# A minibinder for a PadR-family protein

The surface this binder covers is a short, alanine-rich helix and the loop that follows it. Small side chains leave parts of the backbone exposed, while a tryptophan and several arginines border the patch. The target is the transcription regulator PadR N-terminal domain-containing protein from Lichenibacterium, and the binder is a helical protein of 68 residues.

Target sequence: MISSGDLSILRWLVRRESASASAIGAACAMSPGEVRSRLAAMENQRAIASRLDKSVTPPRRVYLLTAEGRRSVGFDAVSLRNG

Starting binder: SQRDRDFREMLGDFVQIILEELPTEAGARRMVAANLAAWRPFLTPEQVEEFHRVTEAAIQIVAAREAA

Computed backbone of the complex, before any changes:
């Protein structure tokens, strides 16, 4: 079961290639501590991954859905569509 | 400080979200209220004032686009 907070993050990431922790927190209305805790847990569970975005100065860490994370969100959407 | 850097990053990213992703003034105002509620315990009074000033400016841009 994905928590509502984690699902909010995953659904927002579906619509973009990647995002920083601060952008995710702003989009989901989460404090810095909450967003970092959730991102760390989801990365540990392999629902998201991170990489260093060197296109900005200074470089910043960005997060993106893994295939596993995309399937988790997509499965919920497909299930509801058939109902 | 880390909190000052976190605030500046958050506000910059939030303004970008308001301007690029929120099509209506009403939606933008709801998102501003939610973000302020989440962040207020970590902000100084001066940062709360800056948050309001900056987000109101962004909301007015959204409102102008919505009316156009």
């Amino acid at each position: 079961m994905i928590s509502s907070g984690d699902l909010s993050i995953l659904r927002w990431l579906v619509r973009r290639e990647s995002a920083s922790a601060s952008a995710i927190g702003a989009a989901c209305a989460m404090s810095p501590g909450e967003v970092r805790s959730r991102l760390a847990a989801m990365e540990n569970q392999r629902a998201i991954a991170s990489r260093l975005d060197k296109s900005v100065t200074p470089p910043r860490r960005v997060y993106l859905l893994t295939a596993e994370g995309r399937r988790s969100v997509g499965f919920d959407a497909v299930s509801l569509r058939n109902g | 400080s880390q909190r000052d850097r976190d605030f500046r990053e958050m506000l910059g990213d939030f303004v970008q979200i308001i301007l690029e992703e929120l099509p209506t003034e009403a939606g933008a105002r709801r998102m501003v209220a939610a973000n302020l509620a989440a962040w207020r315990p970590f902000l100084t009074p001066e940062q709360v004032e800056e948050f309001h000033r900056v987000t109101e400016a962004a909301i007015q841009i959204v409102a102008a686009r919505e009316a156009a």

All structures and outcomes here are computed predictions, and none comes from an experiment.

In the starting model, binder helix 1 places Asp13 by target Ser22 and Arg60, Ile17 against target Trp12, and Glu21 by target Arg16. Binder helix 2 follows the target from Ala26 into the loop, using Asn35, Ala38, Trp39 and Phe42. Each candidate is made from, and compared with, the parent sequence, meaning the best design so far. Substitutions always refer to the binder.

## Candidate 1: Asn35Arg

Asn35Arg, in helix 2, sharply reduces predicted binding. The parent's asparagine hydrogen-bonds to the backbone of target Ala26 and rests against Ala26 and Ala29. With arginine, the binder cannot be placed reliably, perhaps because a long, charged side chain does not fit where a short amide meets the backbone.

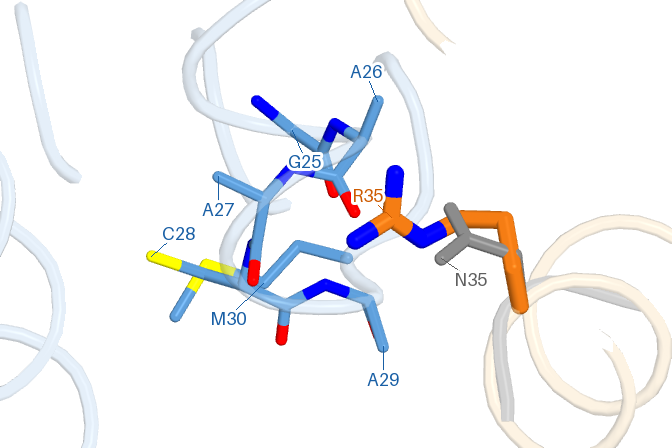
Asn35Arg overlaid on the parent pose, with the old side chain in gray, the new one in orange and target Gly25 through Met30 in blue. The close-ups each come from a single predicted structure, whose polar contacts are dashed; the description keeps to bonds found in a majority of the models.

## Candidate 2: Ile17Phe and Asn35Ile

Combining Ile17Phe with Asn35Ile ranks far lower. Binder Ile17 normally nestles among target Trp12, Ala23, Ala26 and Ala27, where a ring may be too bulky. Isoleucine at 35 also lacks asparagine's hydrogen-bonding amide. No dependable complex emerges, and either substitution could be responsible.

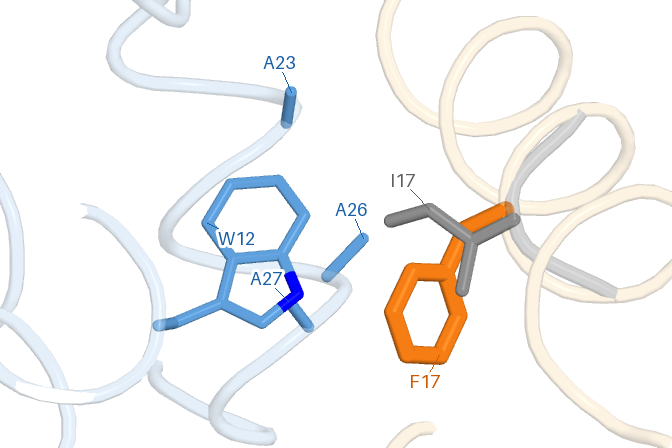
Ile17Phe overlaid on the parent pose, beside target Trp12, Ala23, Ala26 and Ala27.

## Candidate 3: Gln2Glu and Ile17Phe

The pair Gln2Glu and Ile17Phe is disfavored by the calculation, and the binder's placement is again uncertain. Gln2, at the start of helix 1, has no lasting contact with the target, so crowding by Phe17 is the likelier cause, though it is not isolated. The drop is smaller than in candidate 2, suggesting that Asn35Ile carries a cost of its own.

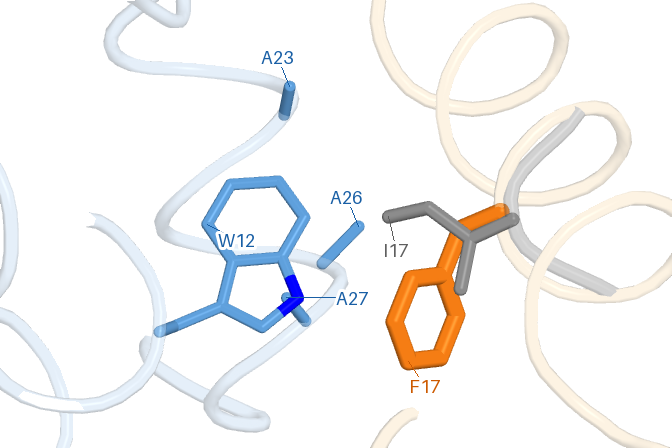
Ile17Phe in the parent pose, with target Trp12, Ala23, Ala26 and Ala27.

## Candidate 4: Ile17Ser and Trp39Leu

Together, Ile17Ser and Trp39Leu are predicted to weaken binding greatly. Small, polar serine seems ill suited to the nonpolar patch beneath binder Ile17. On helix 2, the parent's Trp39 hydrogen-bonds to the backbone of target Met30 and lies against Pro32. With both helices altered, the model finds no convincing arrangement.

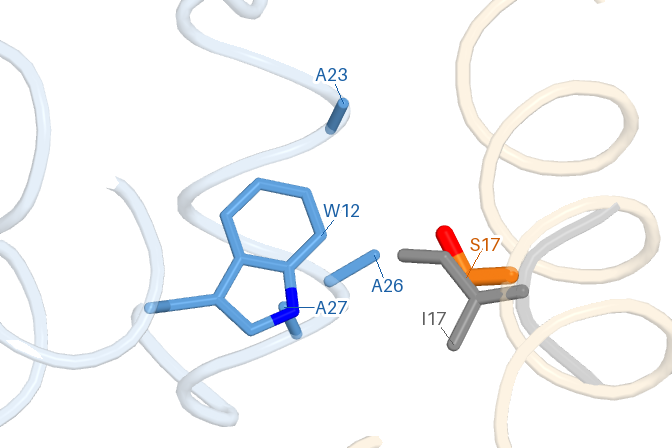
Ile17Ser superimposed on the parent pose, near target Trp12, Ala23, Ala26 and Ala27.

## Candidate 5: Asp13Val

Asp13Val, in helix 1, ranks worse. On the target, the aspartate hydrogen-bonds to Ser20, Ser22 and the backbone of Ala23, and forms a salt bridge with Arg60. A carboxylate suits this cluster of donors and positive charge. Valine's side chain can form none of those bonds, which probably explains its poorly defined complex.

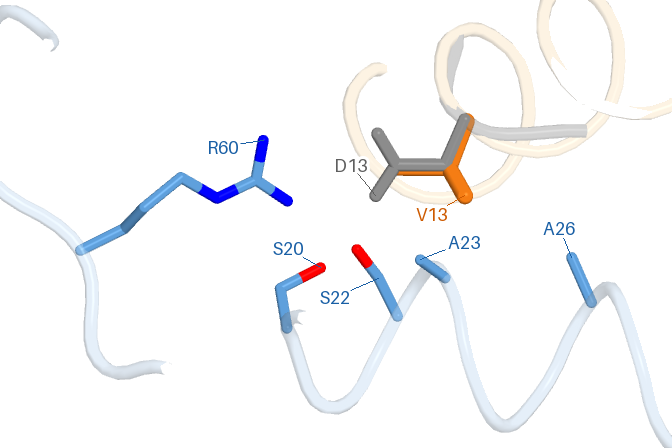
Asp13Val in the parent pose, with target Ser20, Ser22, Ala23, Ala26 and Arg60.

## Candidate 6: Trp39Leu

With Trp39Leu alone, predicted binding is greatly reduced, so this half of candidate 4 is enough for a large loss. Leucine remains hydrophobic but offers neither an indole NH to the backbone of target Met30 nor a broad ring to Pro32. Either absence could account for the unreliable placement. The starting binder remains the parent sequence.

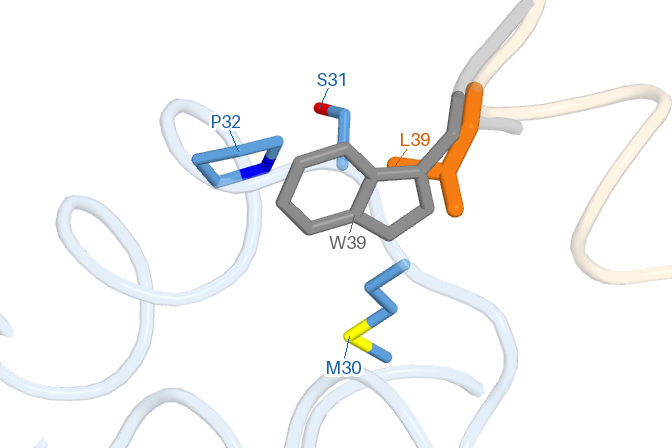
Trp39Leu overlaid on the parent pose, beside target Met30, Ser31 and Pro32.

## Candidate 7: Phe14Leu and Ala34Arg

Phe14Leu with Ala34Arg greatly improves predicted binding, and both enter the parent sequence. In helix 2, Ala34 only grazes target Ala29, whereas arginine lies against it and hydrogen-bonds to the backbone of target Cys28. In helix 1, Leu14 makes less contact with target Ala26 than phenylalanine does, and Asp13 loses its bond to target Ser20.

A long donor reaching exposed backbone is an appealing explanation, but the smaller leucine might also let the helices settle better. Neither substitution can take the credit alone.

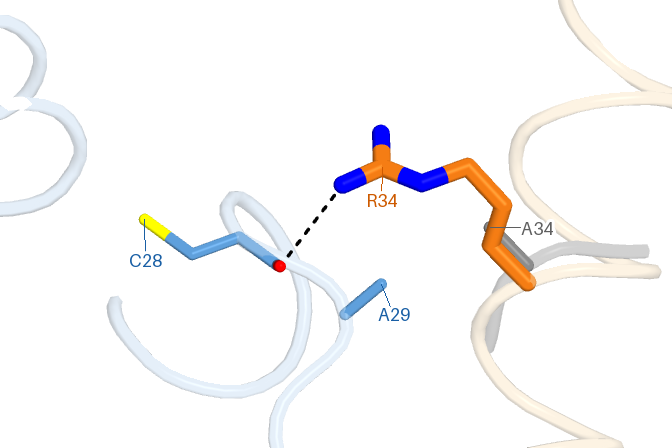
Ala34Arg beside target Cys28 and Ala29.

## Candidate 8: Glu21Trp

Glu21Trp leaves predicted binding essentially unchanged and is not kept. The parent's glutamate touches target Trp12 and forms a salt bridge with Arg16, while tryptophan lies against target Trp12, Arg15 and Arg16. Elsewhere, binder Asp6 loses its salt bridge to target Arg36. The broader packing may offset the lost charge pairs.

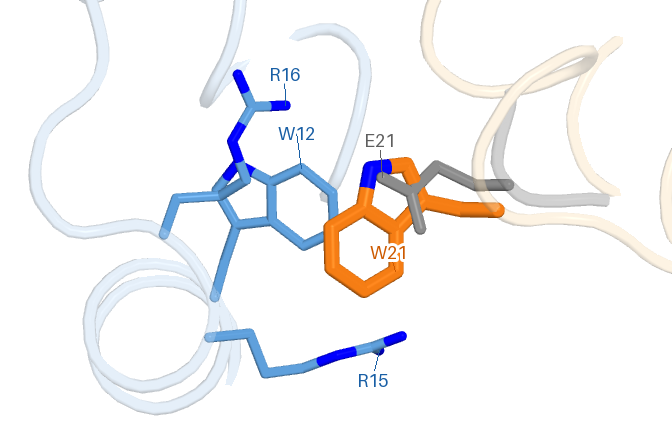
Glu21Trp with target Trp12, Arg15 and Arg16.

## Candidate 9: Asp13Glu and Ile17Val

The candidate carrying Asp13Glu and Ile17Val ranks far worse, with no trustworthy bound structure. Both preserve chemical character but alter size. Glutamate may overshoot the donors at target Ser22 and Ala23, and valine may underfill the space by target Trp12, Ala26 and Ala27. Their effects cannot be separated here.

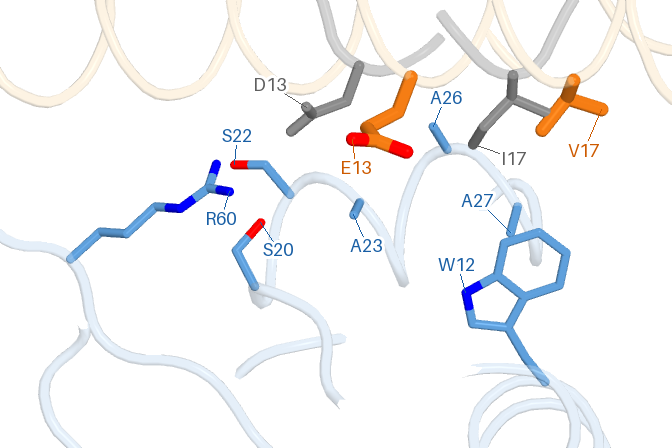
Asp13Glu and Ile17Val with target Trp12, Ser20, Ser22, Ala23, Ala26, Ala27 and Arg60.

## Candidate 10: Asp6Thr and Glu9Val

Asp6Thr and Glu9Val, early in helix 1, are strongly disfavored as a pair. In the parent, Asp6 forms a salt bridge with target Arg36, and Glu9 forms another with target Arg60 while resting on Ser22. Threonine merely brushes target Pro32, and valine target Ser22. Binder Leu14 gains packing against target Ala26, but binder Arg34 loses its bond to target Cys28. The loss of charge complementarity plausibly drives the result.

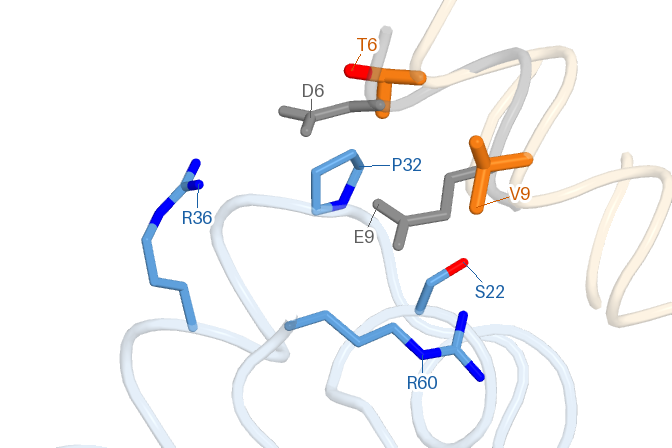
Glu9Val and Asp6Thr with target Ser22, Pro32, Arg36 and Arg60.

## Candidate 11: Met31Leu

Met31Leu, in helix 2, ranks higher and joins the parent sequence. Methionine rests against target Ala27, whereas leucine only skims Ala26 and Ala27, and binder Phe42 loses its contact with target Ser31. These contacts do not explain the gain. Leucine, being less flexible, may help hold the binder's helices in position.

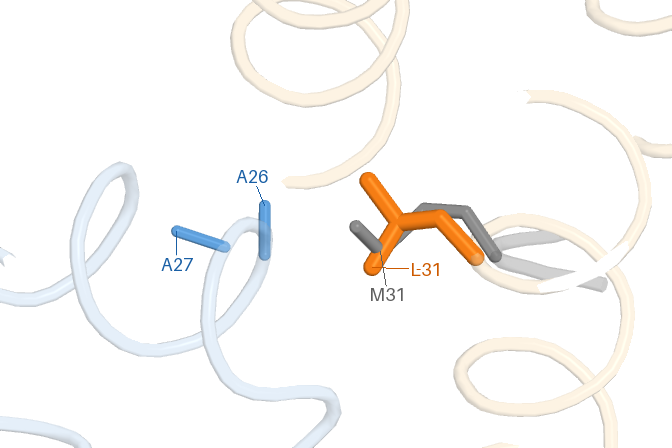
Met31Leu beside target Ala26 and Ala27.

## Candidate 12: Trp39Asp

Trp39Asp is predicted to weaken binding severely. In the current parent, tryptophan covers target Pro32, although its bond to Met30 is no longer seen. Aspartate puts a small, charged group there and yields no reliable complex. Taken with the leucine result, this suggests that the broad aromatic face is what matters.

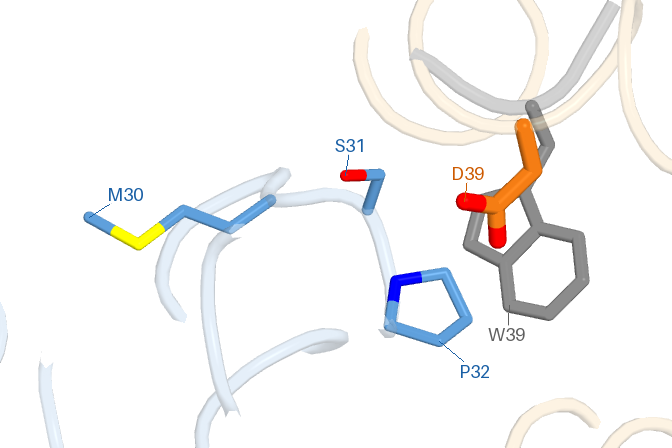
Trp39Asp with target Met30, Ser31 and Pro32.

## Candidate 13: Arg65Gln

Arg65Gln ranks about level with the parent sequence, which is retained. This position lies in helix 3, and neither side chain makes a persistent contact with the target, consistent with its charge mattering little to the interface.

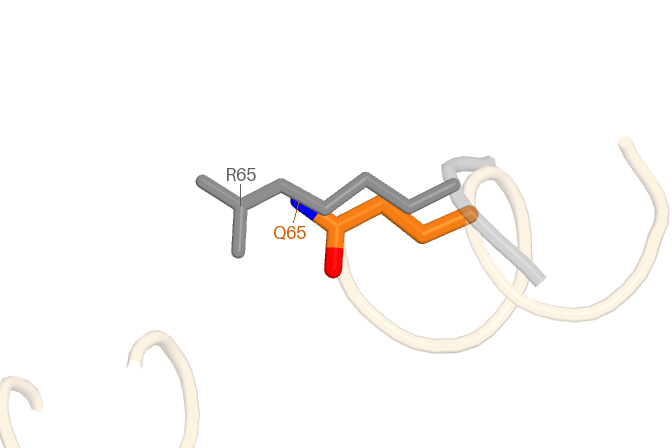
Arg65Gln, with no target residue near enough to be drawn.

## Candidate 14: Glu21Asp

After Glu21Asp, predicted binding is about the same, and the parent keeps glutamate. The shorter acid preserves the salt bridge to target Arg16 but gives up contact with Trp12. Since tryptophan is also tolerated, position 21 appears to have room for several ways of meeting the target.

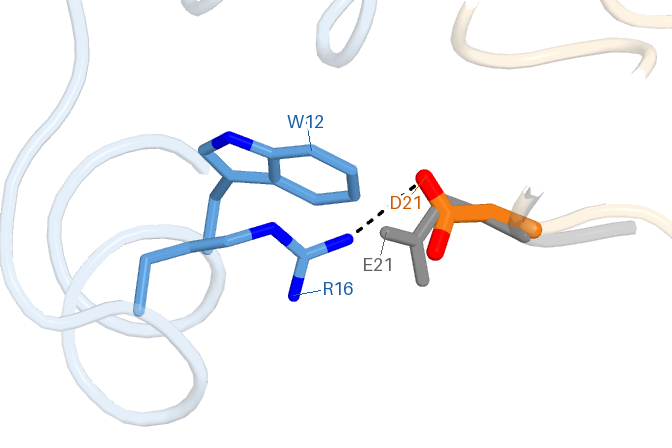
Glu21Asp beside target Trp12 and Arg16.

## Candidate 15: Leu31Glu

Leu31Glu ranks much lower, and the binder has no well-defined placement. Although leucine touches target Ala26 and Ala27 only lightly, its surroundings there are nonpolar. Glutamate would probably have to shed water without gaining a positive partner.

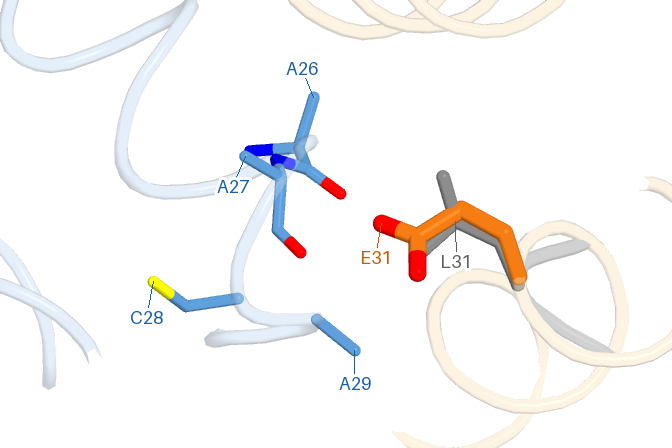
Leu31Glu overlaid on the parent pose, near target Ala26 through Ala29.

## Candidate 16: Asn35Tyr

Asn35Tyr is heavily disfavored by the calculation. Asparagine still bonds to the backbone of target Ala26 and fits against Ala26 and Ala29, while tyrosine gives no credible complex. Like arginine, it can donate a hydrogen bond, so the position seems to need a donor that is also compact.

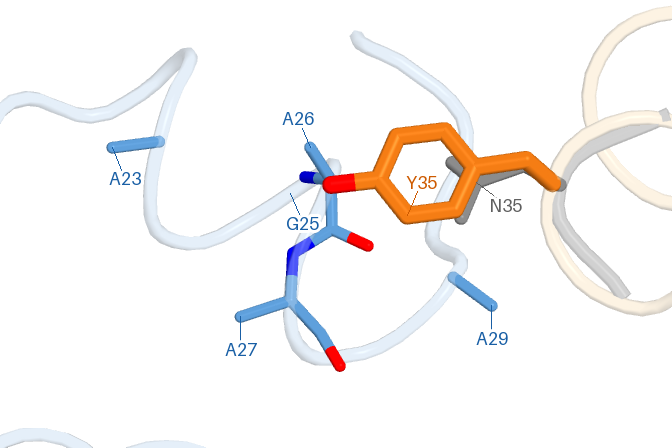
Asn35Tyr in the parent pose, with target Ala23, Gly25, Ala26, Ala27 and Ala29.

## Candidate 17: Leu31Trp

With Leu31Trp, predicted binding falls steeply. Leucine's light contact with target Ala26 and Ala27 gives way to an uncertain arrangement. Hydrophobicity alone is apparently insufficient, as the rigid indole may be too large for a space that accepts leucine or methionine.

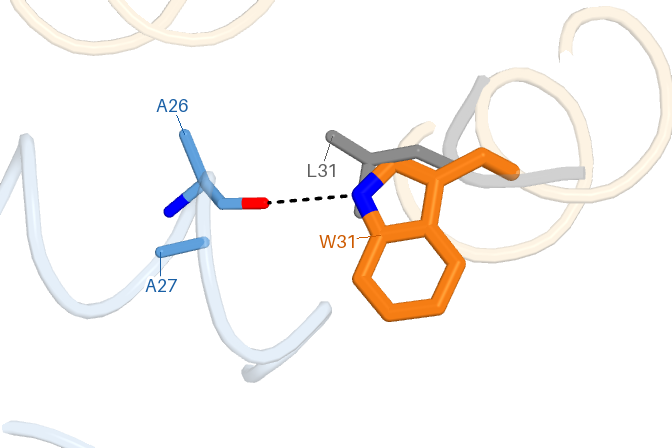
Leu31Trp beside target Ala26 and Ala27.

## Candidate 18: Leu14Tyr and Leu31Ala

Leu14Tyr combined with Leu31Ala ranks far lower and cannot be positioned with confidence. Both of the parent's leucines sit at the fringe of target Ala26. Tyrosine may introduce an unpaired hydroxyl, and alanine may leave a cavity, but their individual costs are unknown.

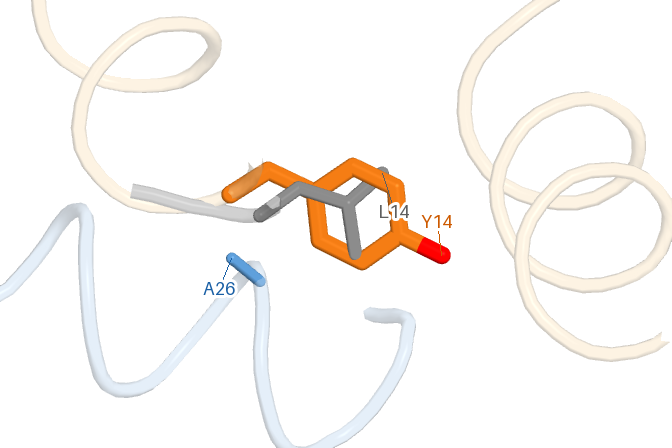
Leu14Tyr beside target Ala26.

## Candidate 19: Asp13Ala and Leu31Met

Asp13Ala with Leu31Met reduces predicted binding, so neither is kept. Alanine still touches target Ser22 but loses aspartate's hydrogen bonds and its salt bridge to Arg60. Binder Glu9 also loses its backbone hydrogen bond to target Ser22.

In return, binder Met31 rests on target Ala27, binder Asp6 meets target Pro32, and binder Trp39 regains its bond to the target Met30 backbone. Because methionine already ranks below leucine at 31, the decline cannot be assigned to Asp13Ala alone.

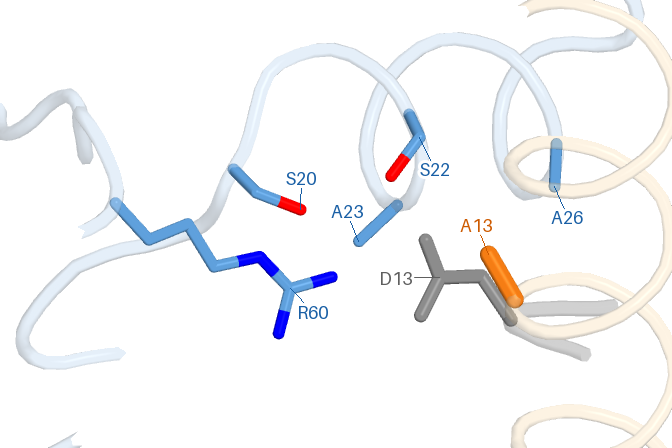
Asp13Ala with target Ser20, Ser22, Ala23, Ala26 and Arg60.

## The resulting design

The best design overall is candidate 11, which carries Phe14Leu, Met31Leu and Ala34Arg. It ranks far above the starting binder, and its interface is predicted with confidence.

Final sequence: SQRDRDFREMLGDLVQIILEELPTEAGARRLVARNLAAWRPFLTPEQVEEFHRVTEAAIQIVAAREAA

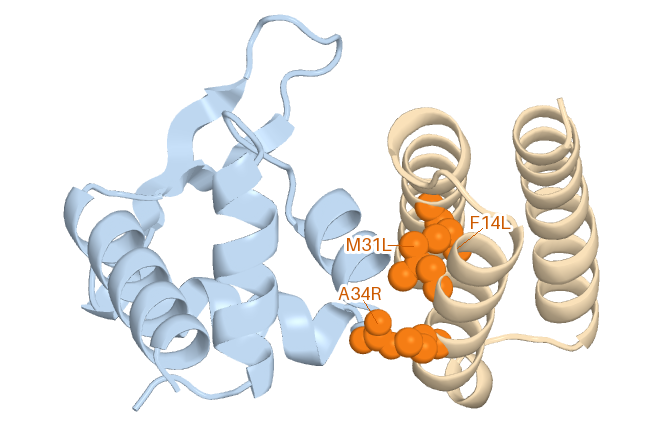
The whole final complex, with the target in pale blue, the binder in pale orange and the side chains that differ from the start as orange spheres.

## What this target wants from a binder

Along binder helix 1, the predictions favor acids beside a closely fitted hydrophobic residue. Glu9 and Asp13 engage target Ser22 and Arg60, while Ile17 covers target Trp12, Ala26 and Ala27. Every candidate that replaces one of these ranks lower, although only Asp13 is also changed on its own.

Along helix 2, they favor side chains that meet the target's exposed backbone and loop. These are a compact amide at 35 for target Ala26 and a broad aromatic ring at 39 for target Pro32, with binder Ala38 resting on target Met30. Arg34, which reaches the backbone of target Cys28, is favored together with Leu14. Position 31 does best with a medium-sized nonpolar residue, leucine ahead of methionine, despite making little direct contact.

Binder positions 21 and 65 tolerate the substitutions tried. The calculations argue against stripping the acids from early helix 1, enlarging position 35, replacing the ring at 39 with a smaller side chain, or placing an acid or a bulky ring at 31.